Nanobody variants against a Herbaspirillum DUF7738 domain-containing protein

The target, a DUF7738 domain-containing protein from Herbaspirillum (possibly a single domain of it): MQEHIITSYVGVGPLKFGMTRDEVHQILGEPLSVDKSWCSEELTEYWSENGLQLTYSETDERLLEISLYPNLQNVQLNGLKLFEVPGRYAFKVLHDWDDAPLAIAGATIFLKLGLAAGGFLHDDDDDKAIAVFAKGRWDDFA

The starting nanobody and first reference, numbered sequentially along the chain: QVQLVETGGGLVQPGGSLRLSCTASGFRLGPNKVTWYRQAPGKQRELVAVISPLGLYTNYTDSVRGRFTISRDNTKNMVYLQMNSLKPEDTAVYYCNVFPYDSWGQGTQVTVSS

Modelled complex:
């Protein structure tokens, strides 16, 4: 998978929220690593040297969250290449698109965009992270 | 090679507090889930607390819930374990670990005794 186009509350490229692990594996092949979130029991699978991380619901193992890191190419939302422009510029554009984000635990949750962003205001580009989430997953932080 | 460093351990009286720190050399913790484990003498290593890469999700083993708090500061490349209301049964060597890397530091000793 060489394109990572975010569609808010739908998914990233061919990956859609609500997919089963089997459906994801048909698209991506087998994951490099699998980690069961011990306390929540939300399973996380890893591809692309941990740059692509998929988290599934505890009860029925349906895709809830897609996390994206800077070693991925062509990660974009609405034509903004999130990891290929200066972090402060990307963050400003996200804030222009959602002017009332929530700051929680060092991350910024853009509920209008269906994603959380961290590390974009840091000097080190490797600190950047994006978590794209299904509708309802993080609404309670509001 | 991931190299983890745990600090902040020590000797403390029951009811006291300690703050443990975890960092990595030449490696950013940001995209990684970080877990604190502990191992008491003669016992198996056990999970203590976990934090997700953005810090939005945390959890704890039942015996420390409400007393310990895991947090992270990705700008400082640090993960912390704030330990309050310490008990003798919390005496152990504490380790941080980064999934999916199977690398362990030396740990930091926490001793709770009167």

All structures and binding outcomes here are computed predictions, with no affinity measurements behind them.

The first variant changes nanobody Gly30 to Arg in CDR1 and Leu54 to Asp in CDR2, and is expected to reduce affinity sharply. It cannot be placed reliably on the target. In the reference, Gly30 has no stable contact, while Leu54 rests on target Ala107, Ala116 and Ala129. Burying a carboxylate against these methyl groups would probably be costly, although the arginine may share the blame.

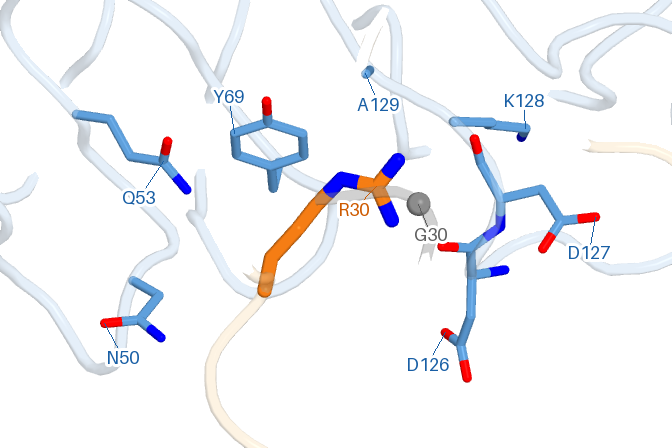
Gly30 to Arg, overlaid on the reference pose near target Tyr69, Asp126 and Asp127, with the old residue in gray, the new one in orange and target residues in blue. Dashes in these pictures mark polar contacts in a single prediction; the text follows the consensus of the predictions, so the two can differ.

A large drop in affinity is expected from Lys33 to Gly in CDR1 with Phe99 to Thr in CDR3. In the reference, Lys33 forms a salt bridge with target Asp35, and Phe99 lies across target Ser33, Val34, Asp35 and Tyr46. The variant has no dependable pose, plausibly because it strips both a charge pair and a broad packing surface from the same patch.

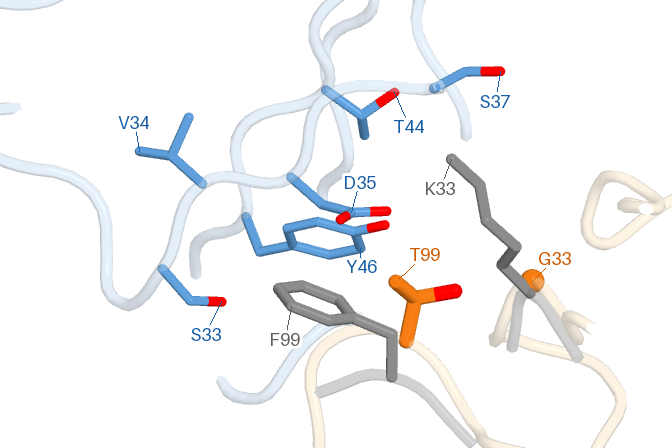
Lys33 to Gly and Phe99 to Thr, with target Ser33, Val34, Asp35 and Tyr46.

Pro31 to Met in CDR1, together with Leu56 to Val in CDR2, is expected to reduce affinity greatly. Pro31 normally sits against target Tyr69 and hydrogen bonds through its backbone to target Gln53, while Leu56 fits among target Ile104, Ile109 and Trp138. Methionine may crowd the first site and valine may fall short of the second, but the binding mode is too uncertain to tell.

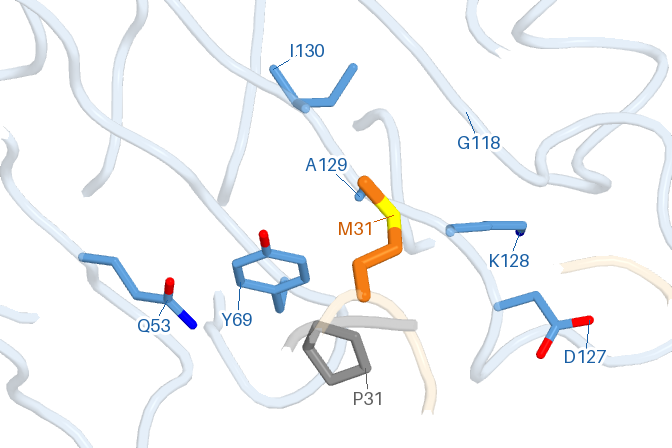
Pro31 to Met, overlaid on the reference pose near target Gln53, Tyr69 and Ala129.

Affinity is expected to fall when Leu54 to Thr is paired with Asn59 to Asp, both in CDR2. No trustworthy pose emerges here either. Threonine is shorter and more polar than the leucine covering the target's three alanines. Asn59 hydrogen bonds to the backbone of target Cys39, and aspartate, which lacks the amide donor, may be unable to do the same.

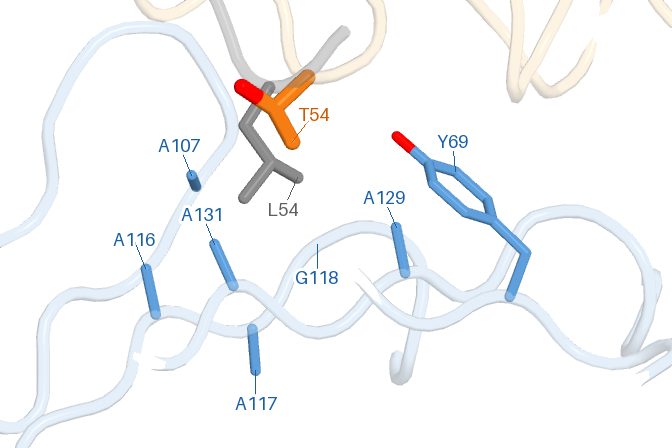
Leu54 to Thr, with target Ala107, Ala116 and Ala129.

The variant with Pro31 to Phe and, in CDR3, Pro100 to Asn is expected to reduce affinity. Its position on the target is unresolved. In the reference, Pro31 touches target Tyr69 and Gln53, and Pro100 touches target Ser33 and Asn50. Removing both prolines may loosen two contact loops, and the phenyl ring may be too large for its site.

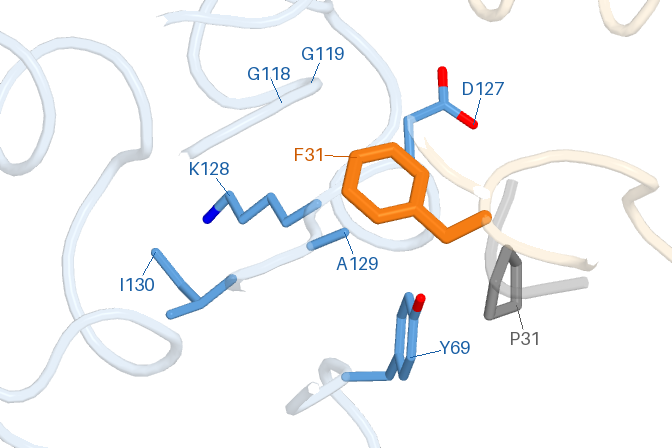
Pro31 to Phe, overlaid on the reference pose near target Tyr69, Gly118 and Ala129.

Tyr57 to Ser in CDR2, combined with Tyr101 to Arg in CDR3, is expected to enhance affinity greatly. Tyr57 only grazes target Cys39 and Ser40, and Ser57 likewise just brushes target Trp138. Arg101 trades the tyrosine's marginal contact with target Asn50 for packing and a salt bridge with target Glu49. Nearby, Pro100 shifts from target Asn50 toward Tyr46, and Phe99 loses some contact with target Ser33. The new charge pair may help, as may shedding two poorly engaged rings. This variant becomes the reference.

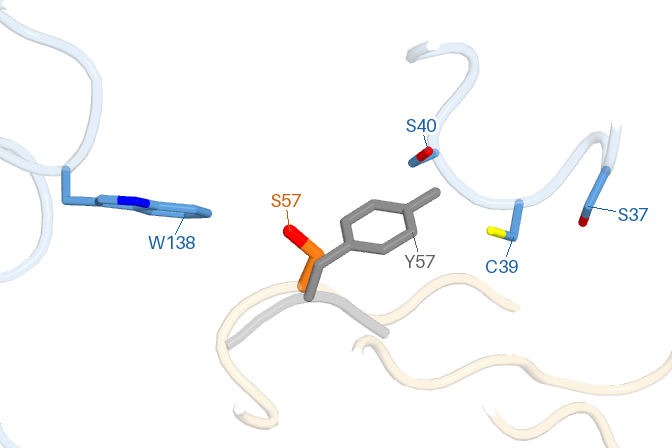
Tyr57 to Ser, with target Cys39, Ser40 and Trp138.

With Arg28 to Lys in CDR1 and Arg101 to Pro, affinity is expected to stay about the same. Lys28 keeps the salt bridges to target Asp124 and Asp127, though not the arginine's packing on Asp124. Pro101 makes no lasting contact, while Leu54 picks up target Ala131 and Pro100 regains target Asn50. Since the bridge to target Glu49 disappears at no net cost, it may not be the main source of the preceding gain. The reference is kept.

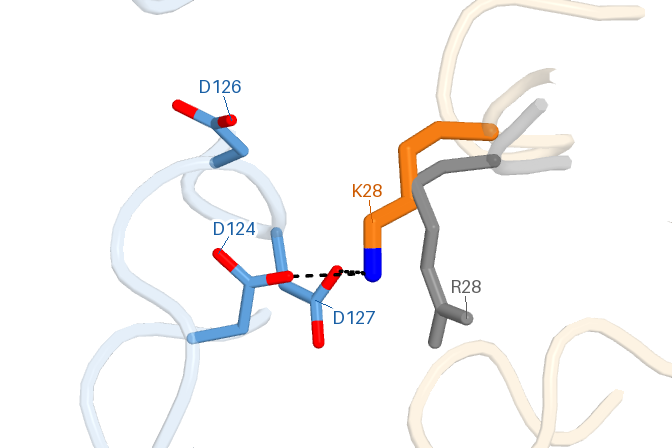
Arg28 to Lys, with target Asp124, Asp126 and Asp127.

Changing Thr35 to Tyr in CDR1 and Val50 to Phe in CDR2 is expected to enhance affinity. Thr35 has no regular partner, whereas Tyr35 reaches far enough to hydrogen bond with target Asp35 and Ser37 and to lie against Ser37. Lys33 also gains a hydrogen bond to target Thr44. Phe50 gives up the valine's contact with target Cys39, so the tyrosine's polar network is the more visible explanation, though neither substitution is tested alone. Both pass into the new reference.

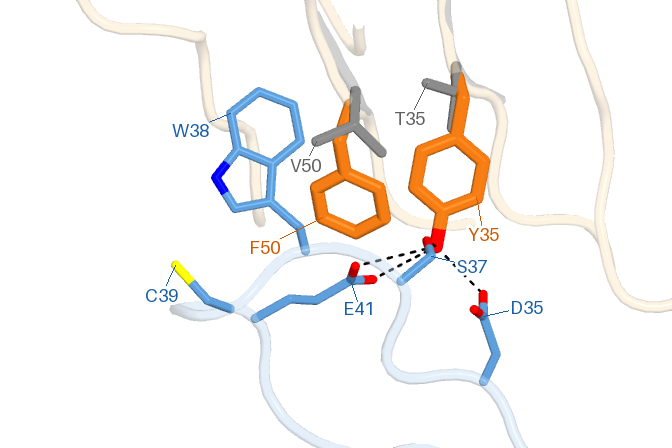
Thr35 to Tyr and Val50 to Phe, with target Asp35, Ser37, Trp38 and Cys39.

Little change in affinity is expected from reverting Tyr35 to Thr while changing Phe99 to Arg. Thr35 loses the tyrosine's hydrogen bonds and only skims target Trp38, and Lys33 lets go of target Thr44. Arg99 replaces the phenyl ring's packing with a hydrogen bond to the backbone of target Val34, and Arg28 adds contact with target Asp126. A positive charge in this acidic region may offset the lost tyrosine. The reference stands.

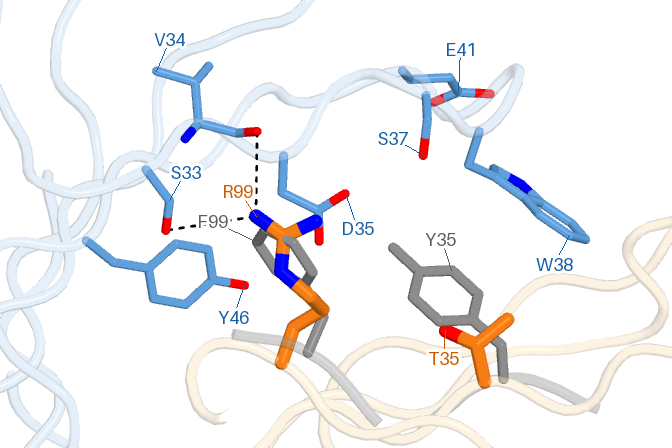
Tyr35 to Thr and Phe99 to Arg, with target Val34, Asp35, Ser37 and Trp38.

Pro31 to Ile with Tyr35 to Asn is expected to reduce affinity substantially. Ile31 retains the proline's contacts with target Gln53 and Tyr69, but Asn35 loses the bonds to target Asp35 and Ser37. Lys33 again releases target Thr44, and Arg28 again touches target Asp126. The previous variant loses much the same contacts with no net penalty, so they do not fully explain this result. The absence of Arg99, or strain from the branched isoleucine, could make the difference.

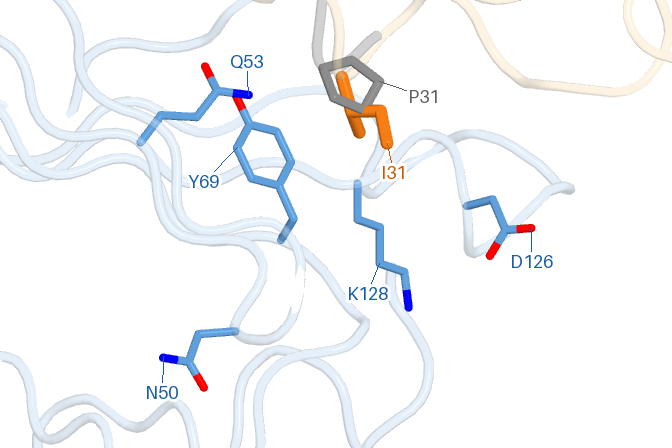
Pro31 to Ile, with target Asn50, Gln53 and Tyr69.

Combining Gly55 to Arg in CDR2 with Pro100 to Gly is expected to reduce affinity severely. The model finds no convincing binding mode. Gly55 lies at the edge of target Ala105, between the nanobody's two packing leucines, where a long charged side chain may disturb the loop. Glycine at position 100 lacks the ring that rests on target Tyr46 and probably makes CDR3 more flexible.

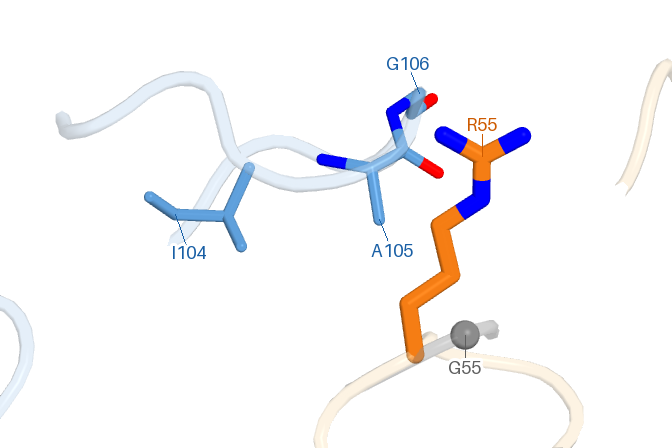
Gly55 to Arg, overlaid on the reference pose near target Ile104, Ala105 and Gly106.

For Phe50 to Tyr with Phe99 to Pro, the expectation is a steep loss of affinity. Neither ring at position 50 engages the target consistently. Pro99 keeps only target Tyr46, giving up Ser33, Val34 and Asp35. Elsewhere, the backbone bond from Pro31 moves from target Gln53 to Tyr69 and Leu54 slips off target Ala129, while Arg28 and Tyr35 add packing on target Asp127 and Asp35, respectively. Proline offers neither the area of phenylalanine nor the charge of arginine, and the scattered changes suggest that the nanobody sits differently.

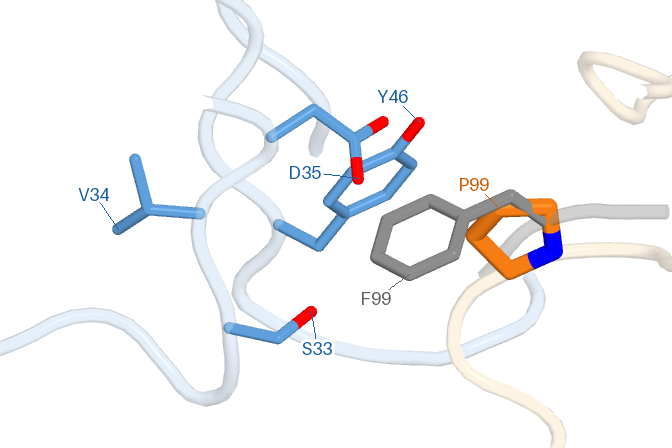
Phe99 to Pro, with target Ser33, Val34, Asp35 and Tyr46.

Arg28 to His together with Pro31 to Ser is expected to reduce affinity. His28 hydrogen bonds to target Asp124 and Asp127 and touches Asp124 and Asp126, but the arginine's salt bridges are gone. Ser31 preserves the contacts with target Gln53 and Tyr69. Given that lysine is tolerated at position 28, the mostly neutral histidine is a plausible cause, though serine may also relax the loop.

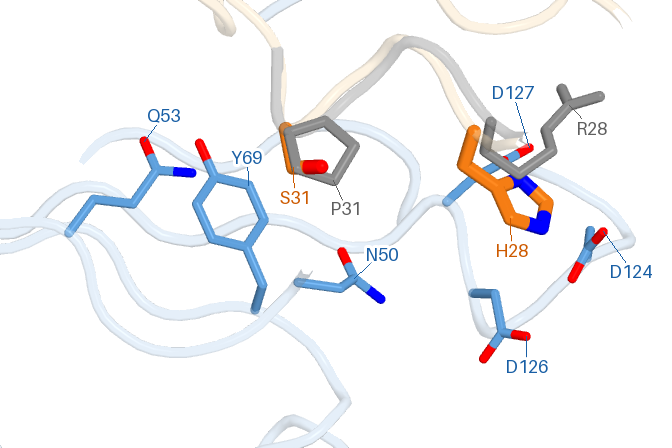
Arg28 to His and Pro31 to Ser, with target Gln53, Tyr69, Asp124 and Asp127.

A gain in affinity is expected from Asn32 to His in CDR1 with Phe99 to Lys. His32 rests against target Glu49, where asparagine has no stable contact. Lys99 exchanges broad aromatic packing for contact and a salt bridge with target Asp35. Around it, Lys33 adds hydrogen bonds to the backbone of target Asp35 and Glu42, and Tyr35 packs against Asp35. Better charge matching around this aspartate is a likely contributor, alongside the histidine. This variant takes over as the reference.

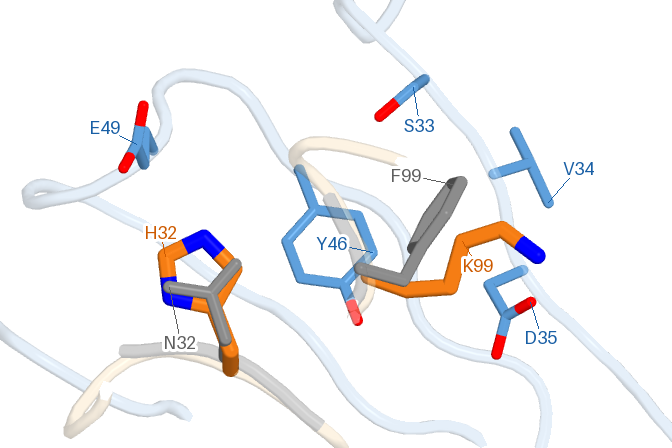
Asn32 to His and Phe99 to Lys, with target Asp35, Tyr46 and Glu49.

Pro31 to Ala with Ser57 to Arg is expected to leave affinity essentially unchanged. Ala31 holds on to target Gln53 and Tyr69 but lacks the proline's contact with Asn50. Where Ser57 hardly reaches the target, Arg57 forms salt bridges with Glu41 and Glu42, hydrogen bonds to the Ser40 backbone and packs against Glu42 and Trp138. However, it also approaches the like-charged target Arg137, while Leu54 loses target Ala129 and Leu56 loses target Phe141. These gains and losses may cancel, and the reference is retained.

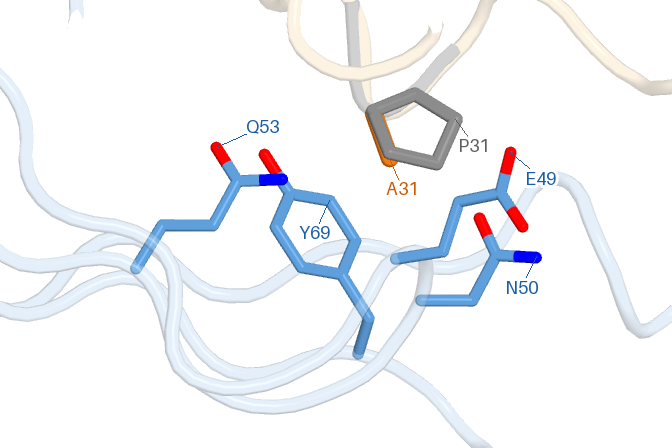
Pro31 to Ala, with target Asn50, Gln53 and Tyr69.

The best design overall carries Asn32 to His, Thr35 to Tyr, Val50 to Phe, Tyr57 to Ser, Phe99 to Lys and Tyr101 to Arg. Its interface is modelled with confidence, and it is expected to bind far more tightly than the starting nanobody.

Its sequence: QVQLVETGGGLVQPGGSLRLSCTASGFRLGPHKVYWYRQAPGKQRELVAFISPLGLSTNYTDSVRGRFTISRDNTKNMVYLQMNSLKPEDTAVYYCNVKPRDSWGQGTQVTVSS

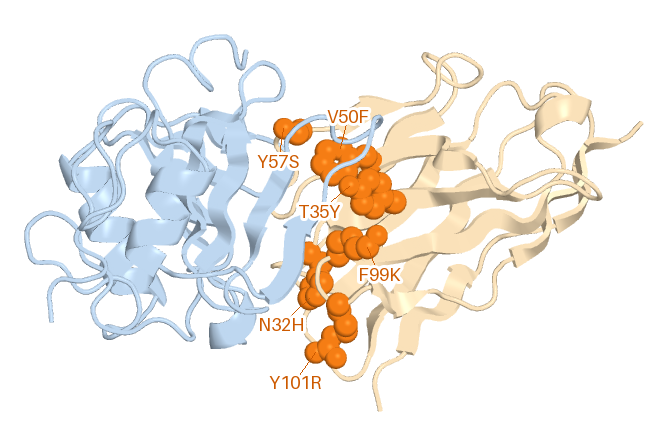
The whole final complex, with the target in pale blue, the nanobody in pale orange and the side chains that differ from the start as orange spheres.

The predictions favor a binder that meets this target's acidic patches with positive charge and covers its nonpolar patch with leucines, although every substitution comes paired and individual roles remain inferences. On the charged side, they favor Arg or Lys at nanobody position 28 for target Asp124 and Asp127, and Lys33, Lys99 and the hydrogen-bonding Tyr35 around target Asp35. His32 and Arg101 meet target Glu49, though the arginine appears replaceable.

On the nonpolar side, the favored arrangement keeps Leu54 on target Ala107, Ala116 and Ala129, and Leu56 among target Ile104, Ile109, Trp138 and Phe141, with Gly55 between them. It also keeps Pro31, or possibly alanine, against target Tyr69 and Pro100 against target Tyr46. Along the target's Trp38 to Ser40 loop, the best design uses Leu47, Phe50, Thr61 and a backbone hydrogen bond from Asn59. Position 57 seems to accept either serine or arginine.

The predictions argue against polar or shorter replacements for the two leucines, bulky side chains at positions 31 and 55, loss of positive charge at 28 or 33, small uncharged residues at 99, and loss of the proline at 100.